The target is an anti-sigma factor antagonist from an Armatimonadota bacterium.

Target sequence: MAGVLDAGLTIQVSRETEAVRVTLAGTLDSETAAQVRSQLKPMLRDSPGTLLIDLNGVSYVDRPGVDALVHAARVAHRLGGRVALVHCPDQVHRMLAALGRDRLFTYQ

Starting binder: MSEEKREIAARIIELMLSQPETLSPEDRAKLEFYYSQVKKGIITKEQVEDVLDILAYWSMDNPAGEEFLPYLNLA

Backbone model:
């Protein structure tokens, strides 16, 4: 993958049999959180079902990055869908738990 | 719930109600009710969670809501 602007995060979308998978790679922080929200918006609106957010490639995450995940989960819940975190790093799970928001997600 | 958290919830509700044409009739009615509850100091945590769900959805089309997204974890 070649990018003209390096925002520190790449986002890849693939459709699976029963879900849409969004694979994040790189840094999930204040500078990339808006990119995540913008890219997830059509997926949440157009595919009301299971959204898989694959975190296997995420090497850094901070609080604004986690907030973007919580945003996606709340939108999905309102639209009758759900969000699953795939390959969720222990740090992300601990951050969600500390915020009282880990139960917004399923984990695979 | 602390007074600071209620004040933040009130500000979120006020923001969305300041542009009522952007809200569904159902969301507007809910937010008007929740606003009365917050001003009386009796809003529940469940009601605050519903406010946050409305904000999350609303902010997808209303950039003014982005300022409050860090508060989606308001407890």
């Amino acid at each position: 993958m070649a990018g003209v602007l390096d925002a520190g995060l790449t986002i890849q979308v693939s459709r699976e049999t029963e879900a849409v998978r969004v694979t994040l790679a790189g840094t999930l922080d204040s500078e990339t959180a808006a990119q995540v929200r913008s890219q997830l918006k059509p997926m949440l609106r157009d595919s009301p079902g299971t959204l898989l957010i694959d975190l296997n490639g995420v090497s850094y995450v901070d609080r604004p990055g986690v907030d973007a995940l919580v945003h996606a989960a709340r939108v999905a819940h309102r639209l009758g869908g759900r969000v699953a975190l795939v390959h969720c790093p222990d740090q992300v799970h601990r951050m969600l738990a500390a915020l009282g928001r880990d139960r917004l997600f399923t984990y695979q | 719930m602390s007074e600071e958290k209620r004040e933040i919830a009130a500000r979120i509700i006020e923001l969305m109600l300041s542009q009522p044409e952007t809200l569904s009739p159902e969301d507007r009615a809910k937010l008007e009710f929740y606003y009365s509850q917050v001003k009386k100091g009796i809003i529940t945590k469940e009601q605050v969670e519903d406010v946050l769900d409305i904000l999350a959805y609303w902010s997808m089309d209303n950039p003014a809501g982005e300022e409050f997204l860090p508060y989606l974890n308001l407890a």

Binding was never measured; every structure and outcome here was computed.

## Round 1: Nonpolar swaps

The first round tried binder leucine 52 to phenylalanine, alanine 56 to valine, tyrosine 57 to methionine and leucine 69 to valine; predicted binding dropped sharply. In the binder's third helix, Val56 and Met57 reached the target's Val75, but Phe52 only grazed target Arg74. In the fourth helix, Val69 fell short of target Arg37. Hydrogen bonds from binder positions 56 and 59 to target His71 also disappeared, suggesting that the added nonpolar contact came at the cost of fit.

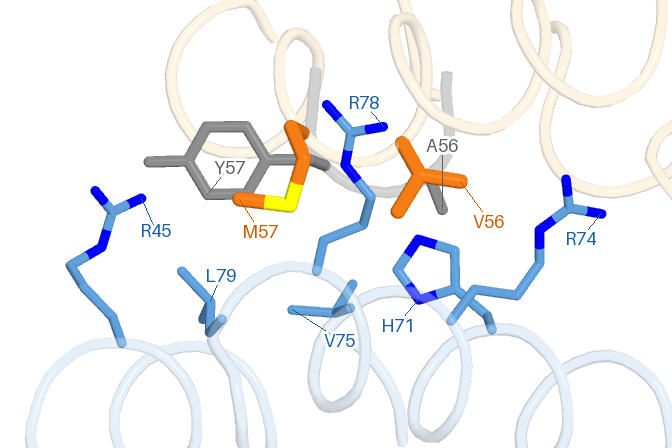
Tyrosine 57 to methionine and alanine 56 to valine near target His71, Arg74, Val75 and Arg78, with old side chains gray, new ones orange and target residues blue. These views use one predicted model apiece and draw its polar contacts as dashes; a bond that most other predictions lack is treated as absent in the text.

## Round 2: The third helix's acids

Owing to glutamate 49 to arginine, aspartate 53 to glutamate and aspartate 61 to glutamate, the modelled complex weakened. Binder Glu49 had formed salt bridges with target Arg74 and Arg101, and binder Asp53 with Arg74. These vanished as the binder shifted, while its Glu61 kept target Lys41 but lost Arg45. A positive charge probably suited this arginine-rich surface poorly.

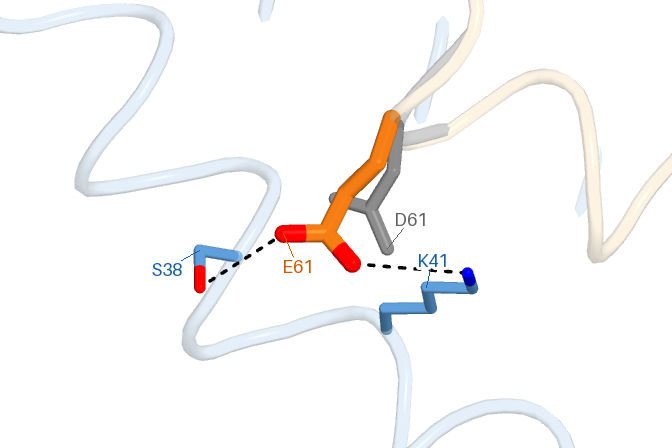
Aspartate 61 to glutamate beside target Ser38 and Lys41, with the old binder laid onto the new pose.

## Round 3: Positions 60, 61 and 75

When the binder underwent methionine 60 to alanine, aspartate 61 to asparagine and alanine 75 to leucine, the complex was predicted to form far less readily. The model could not place the binder reliably. Binder Met60 had rested against target Lys41 and Val75, and binder Asp61 had paired with target Lys41 and Arg45. Removing bulk and charge together plausibly loosened this end of the helix.

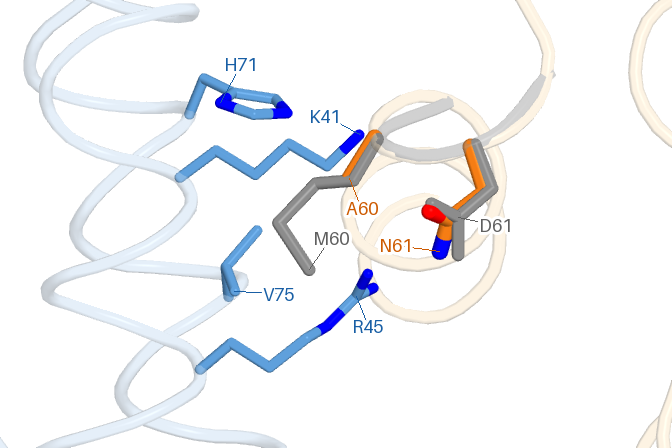
Methionine 60 to alanine and aspartate 61 to asparagine near target Lys41, Arg45 and Val75, overlaid on the earlier pose.

## Round 4: Positions 53, 60 and 69

This round tried aspartate 53 to alanine, methionine 60 to aspartate and leucine 69 to lysine; binding fell steeply, per the model. No dependable binding arrangement emerged. Binder Ala53 could not pair with target Arg74, and charges replaced the nonpolar side chains that had met target Val75, Arg37 and His71. Any of these could have contributed.

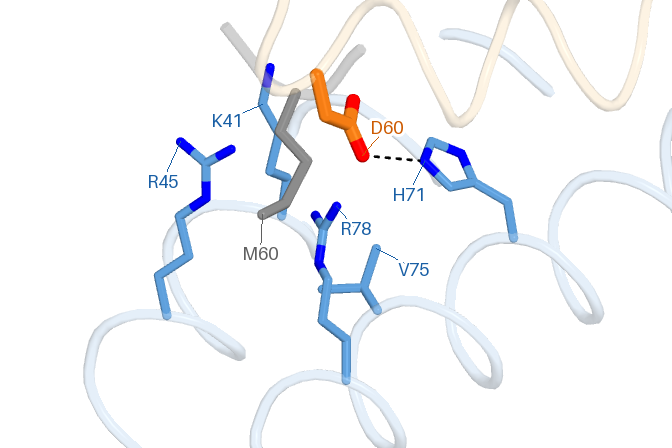
Methionine 60 to aspartate near target Lys41, His71 and Val75.

## Round 5: Positions 54, 69 and 73

With isoleucine 54 to glutamine, leucine 69 to tyrosine and asparagine 73 to aspartate, the predicted complex strengthened. Binder Gln54 hydrogen-bonded to target Arg78, which isoleucine had only brushed, and binder Tyr69 kept leucine's contacts with target Arg37 and His71. In the binder's tail loop, Asp73 traded a hydrogen bond to target Asp67 for a salt bridge with Arg63 and a backbone hydrogen bond to Arg101. Better pairing with arginines may explain the gain. All three mutations were carried forward.

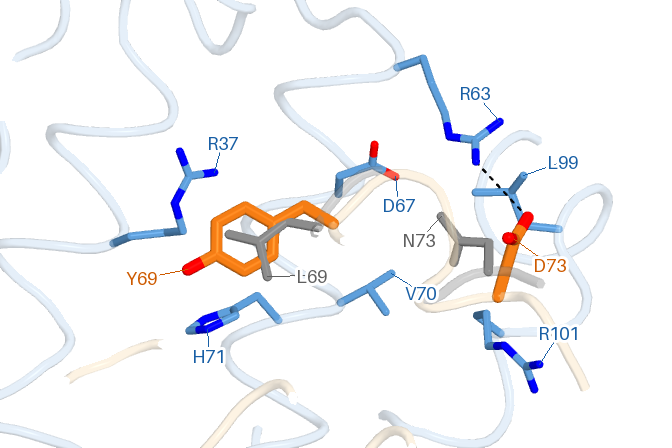
Asparagine 73 to aspartate and leucine 69 to tyrosine among target Arg37, Arg63, His71 and Arg101.

## Round 6: Aromatics and glutamines

Once the binder took aspartate 53 to tryptophan, alanine 56 to tyrosine, tyrosine 69 to glutamine and alanine 75 to glutamine, the complex was expected to form much less readily. Its geometry became uncertain. In the best design so far, binder Asp53 engaged target Arg74 and His77, while binder Ala56 sat close against target His71. Large rings at those positions may have crowded the facing helices.

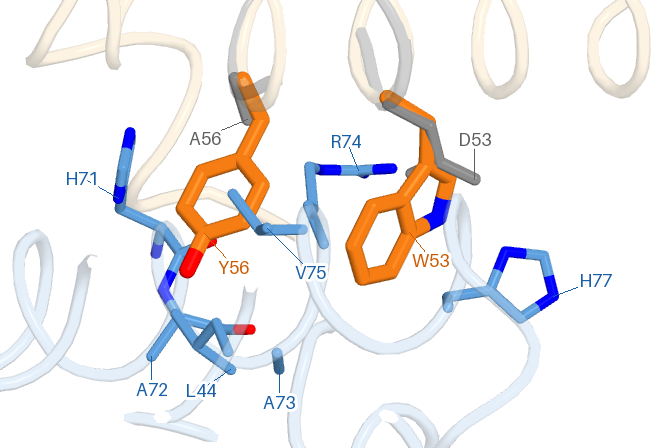
Aspartate 53 to tryptophan and alanine 56 to tyrosine near target His71, Arg74 and His77, overlaid on the earlier pose.

## Round 7: Leucine and phenylalanines

Next came alanine 56 to leucine, tyrosine 69 to phenylalanine and alanine 75 to phenylalanine; computed binding dropped. Binder Leu56 touched target His71, Arg74 and Val75, but the binder shifted and its Glu49 lost hold of Arg74. Binder Phe69 lost target Arg37, and Phe75 at the binder's tip found no lasting partner. As in rounds 1 and 6, enlarging position 56 accompanied a decline, hinting at limited room.

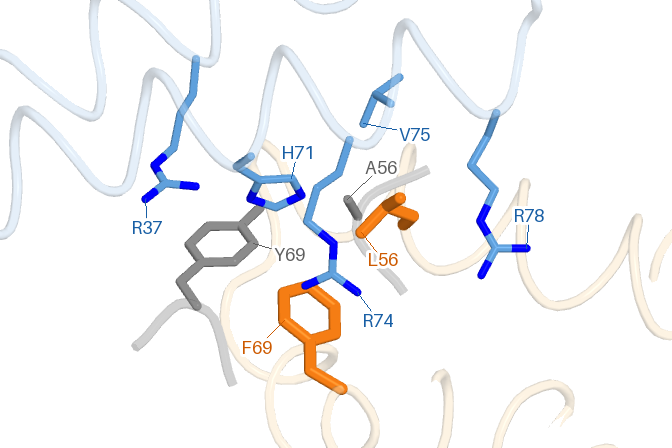
Alanine 56 to leucine and tyrosine 69 to phenylalanine near target Arg37, His71, Arg74 and Val75.

## Round 8: Positions 49, 69 and 73

Owing to glutamate 49 to serine, tyrosine 69 to glycine and aspartate 73 to glutamate, the complex weakened in the prediction. Binder Glu73 preserved most of aspartate's interactions, so the other mutations were likelier causes. Binder Ser49 gave up the salt bridges to target Arg74 and Arg101, and binder Gly69 had no side chain to lay against target Arg37 and His71.

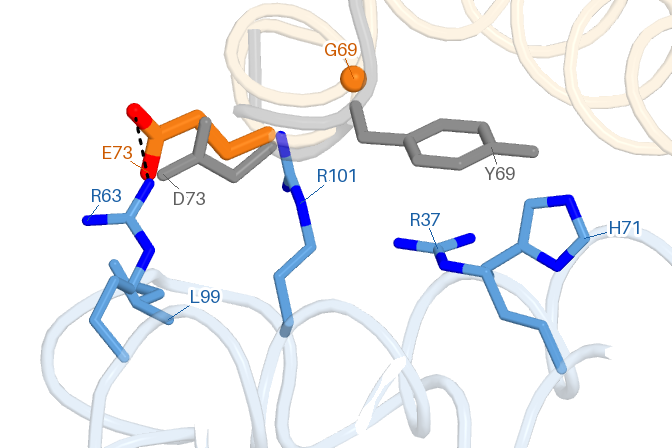
Aspartate 73 to glutamate and tyrosine 69 to glycine near target Arg37, Arg63, His71 and Arg101.

## Round 9: Positions 19, 55, 57 and 73

When the binder underwent glutamine 19 to asparagine, leucine 55 to phenylalanine, tyrosine 57 to glutamate and aspartate 73 to tyrosine, the modelled complex formed more readily. Binder Glu57 gave up contact with target Leu79 but formed a salt bridge with Arg78. Binder Tyr73 lost aspartate's salt bridge, yet spread across target Arg63, Asp67, Val70, Leu99 and Arg101 and hydrogen-bonded to Asp67. A ring with a hydroxyl seemed well suited to this mixed nonpolar and charged patch. Binder positions 19 and 55 made no lasting target contact. All four mutations were kept, their shares of the gain unresolved.

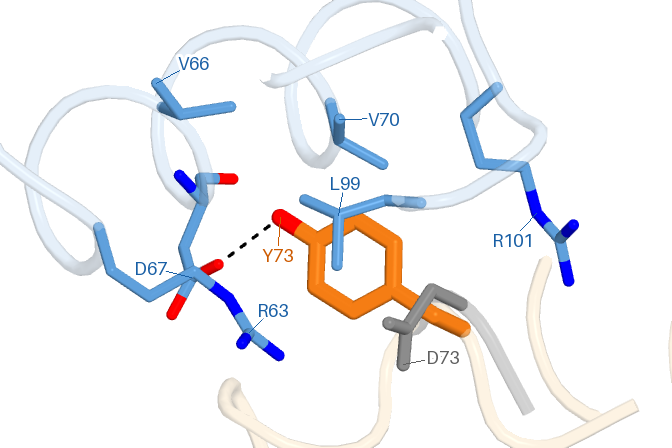
Aspartate 73 to tyrosine among target Arg63, Asp67, Val70, Leu99 and Arg101.

## Round 10: Positions 49, 60 and 61

This round tried glutamate 49 to serine, methionine 60 to tryptophan and aspartate 61 to tyrosine; predicted binding dropped heavily. Binder Trp60 added contacts with target Leu44 and His71, and binder Ser49 hydrogen-bonded to target Arg74. However, the salt bridges from binder positions 49 and 61 were gone. The new contacts apparently could not replace charge pairing at both ends of the helix.

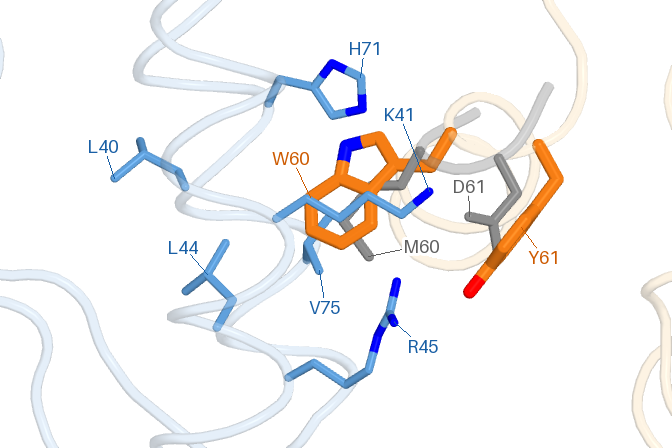
Methionine 60 to tryptophan and aspartate 61 to tyrosine near target Lys41, Leu44, Arg45 and His71.

## Round 11: The fourth helix and tail

With glutamate 66 to valine, tyrosine 69 to alanine, leucine 72 to alanine and alanine 75 to glutamine, the computed complex weakened greatly. Binder Val66 lost a salt bridge to target Arg37, and neither new alanine held the target, whereas binder Tyr69 and Leu72 had both leaned on target His71. Binder Gln75 reached target Leu99, but binder Tyr73 lost its hydrogen bond to target Asp67, suggesting that it relied on its neighbours for positioning.

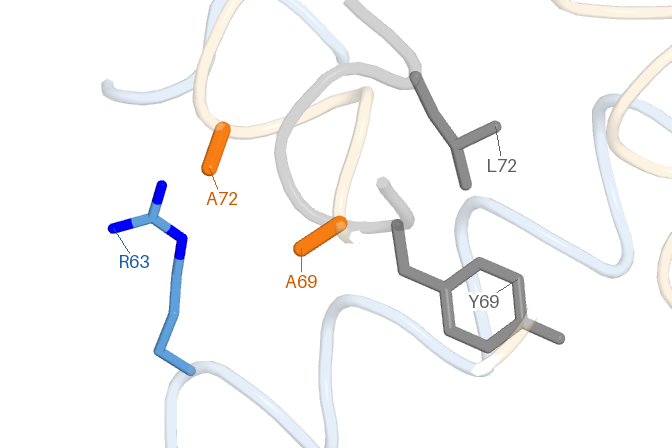
Leucine 72 to alanine and tyrosine 69 to alanine, with target Arg63 drawn and the old binder laid onto the new pose.

## Round 12: Positions 49, 59 and 60

After glutamate 49 to phenylalanine, serine 59 to arginine and methionine 60 to leucine, the complex was predicted to form far less readily. No trustworthy placement was found. Binder position 49 again lost its charge, and a long cation replaced the small binder Ser59 that had hydrogen-bonded to target His71. Those changes could have masked any effect of the milder leucine swap.

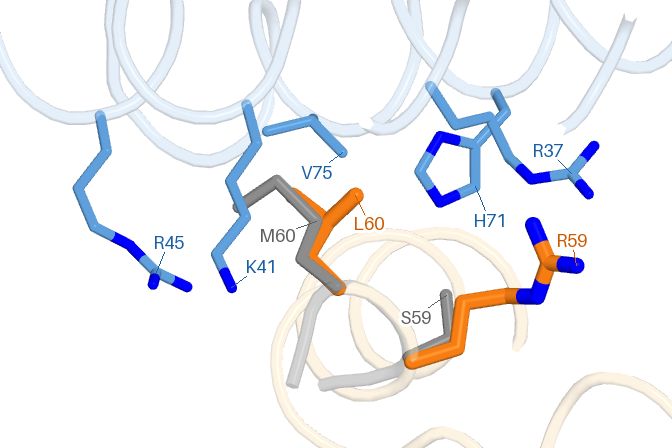
Methionine 60 to leucine and serine 59 to arginine near target Lys41, His71 and Val75, overlaid on the earlier pose.

## Round 13: The first two helices and their loop

Next tried were alanine 9 to leucine, serine 24 to threonine and valine 38 to alanine; binding rose, per the model. None of these binder positions held a steady target contact before or after, so contacts did not explain the gain. An effect on the binder's own fold was possible. All three joined the best design so far.

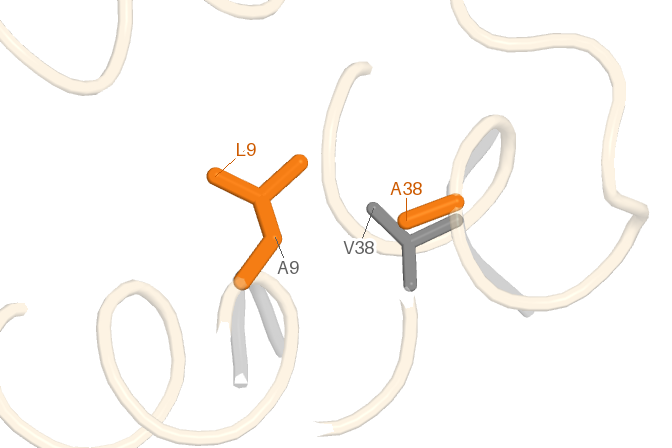
Alanine 9 to leucine and valine 38 to alanine, with no target residue close enough to draw.

## Round 14: Positions 54, 57 and 73

Owing to glutamine 54 to isoleucine, glutamate 57 to valine and tyrosine 73 to aspartate, the modelled complex weakened. Binder Ile54 scarcely met target Arg78, and binder Val57 exchanged its salt bridge to that arginine for contacts with target Val75 and Leu79. Binder Asp73 regained target Arg63 as a charge partner but lost Asp67 and Val70. Aspartate had belonged to an improvement in round 5, but there it replaced asparagine; tyrosine set a seemingly higher bar.

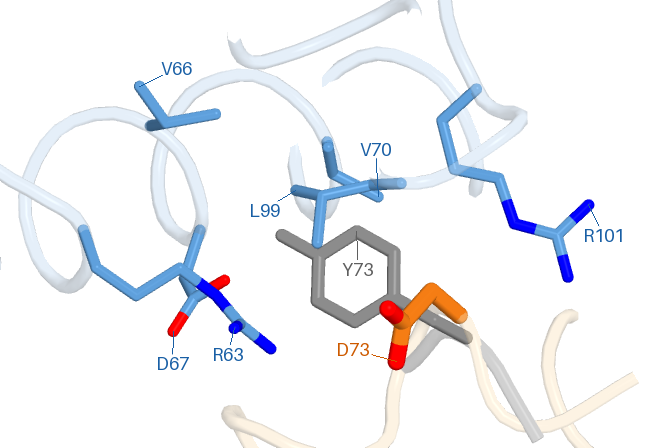
Tyrosine 73 to aspartate near target Arg63, Asp67, Val70 and Arg101.

## Round 15: Three aromatics

When the binder took glutamate 49 to tryptophan, glutamate 57 to tyrosine and tyrosine 73 to tryptophan, the complex was expected to form less readily. Binder Trp73 kept a hydrogen bond to target Asp67 and reached Val66 and Leu96, though it let go of Arg101. Binder Trp49 moved to target Arg103 and Leu104. With both glutamates gone, their salt bridges disappeared, so the decline could not be pinned on Trp73.

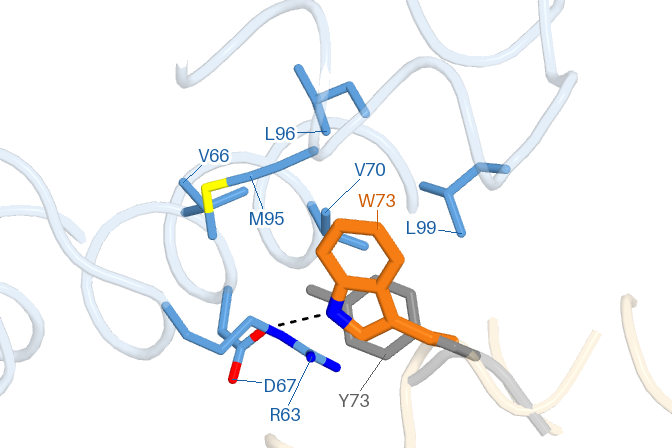
Tyrosine 73 to tryptophan near target Val66, Asp67, Leu96 and Leu99.

## Round 16: Positions 27, 57, 66 and 72

This round tried aspartate 27 to leucine, glutamate 57 to glutamine, glutamate 66 to threonine and leucine 72 to methionine; predicted binding fell sharply. The model settled on no reliable arrangement. Binder Asp27, in the second helix, and Glu57 had both paired with target Arg78. Neutralizing them plausibly mattered, although altering binder Leu72, which lay against target Val70 and His71, may also have hurt.

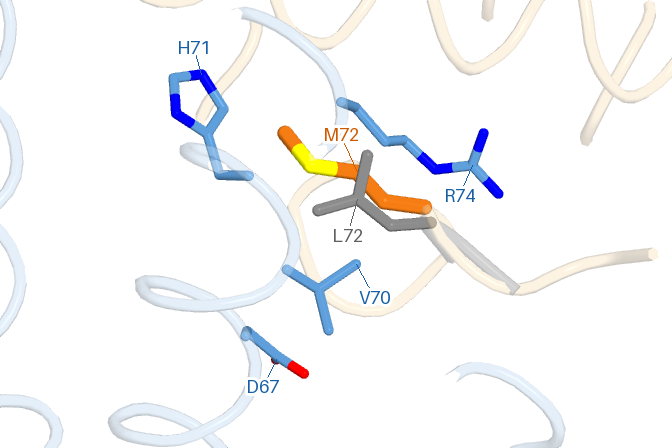
Leucine 72 to methionine near target Val70, His71 and Arg74, overlaid on the earlier pose.

## Round 17: Positions 69, 72 and 73

With tyrosine 69 to phenylalanine, leucine 72 to valine and tyrosine 73 to methionine, the predicted complex weakened substantially. Binder Phe69 kept tyrosine's contacts, pointing suspicion toward the tail. There, the shorter Val72 no longer reached target Val70 or His71, and binder Met73 lost target Arg63 and Asp67. Both retained their backbone hydrogen bonds, which suggested that the side chains mattered.

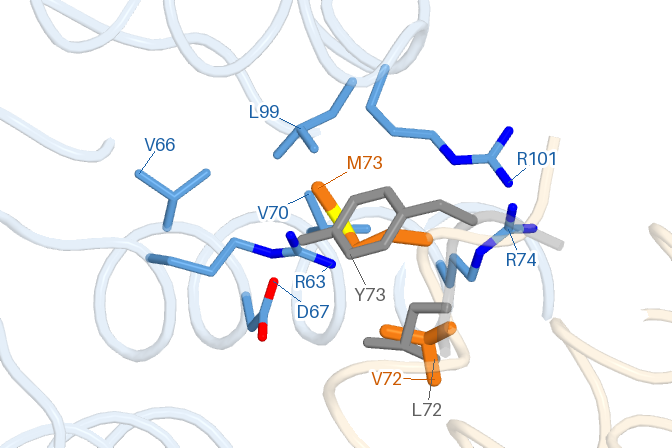
Tyrosine 73 to methionine and leucine 72 to valine near target Arg63, Asp67, Val70 and Arg74.

## Round 18: Aspartate, lysine and valine

When the binder underwent glutamate 49 to aspartate, tyrosine 69 to lysine and tyrosine 73 to valine, the computed complex formed much less readily. The binder's position was again uncertain. Its Asp49 kept the charge with less reach, its Lys69 put a cation where tyrosine had met target Arg37, and its Val73 lacked both ring and hydroxyl. These effects could not be separated.

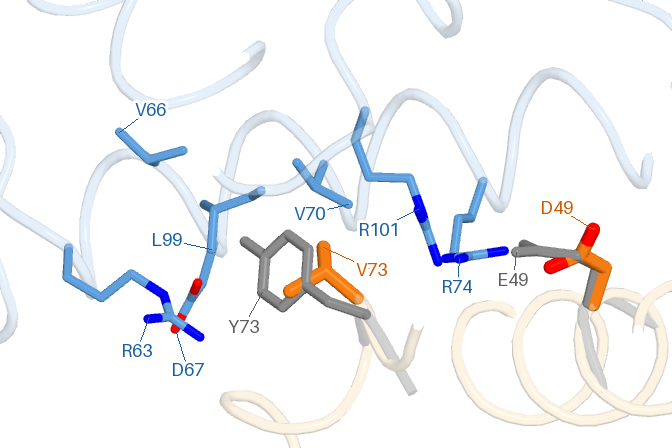
Tyrosine 73 to valine and glutamate 49 to aspartate near target Asp67, Arg74 and Arg101, overlaid on the earlier pose.

## What the target wants from a binder

The best design overall came from round 13 and included the mutations retained from rounds 5 and 9. It was predicted to bind far better than the start, with a confidently modelled interface.

Final binder: MSEEKREILARIIELMLSNPETLTPEDRAKLEFYYSQAKKGIITKEQVEDVLDQFAEWSMDNPAGEEFYPYLYLA

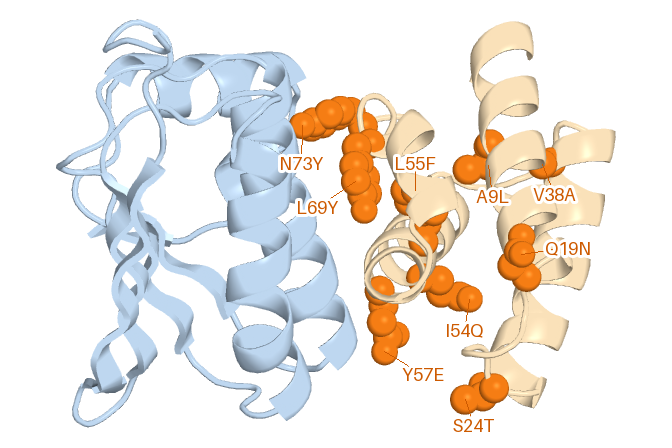
The final complex, with the target pale blue, the binder pale orange and side chains that differ from the start as orange spheres.

Because mutations always came in groups, each preference remains an inference. The predictions favor an acidic binder face against the target's basic helices: Glu49 and Asp53 for target Arg74, with Glu49 also serving Arg101; Asp27, Asp50 and Glu57 for target Arg78; and Asp61 for target Lys41 and Arg45. Among these acids, they favor small residues at binder positions 56 and 59 beside target His71, and methionine at 60 against target Lys41 and Val75.

Toward the binder's tail, they favor a sizeable uncharged side chain such as Tyr69 over target Arg37 and His71, leucine at 72 against target Val70 and His71, and tyrosine at 73 to cover target Val70 and Leu99 while hydrogen-bonding to Asp67. They disfavor adding positive charge to the interface, trading the acids for bulk, enlarging binder position 56, and trimming binder positions 69 and 72.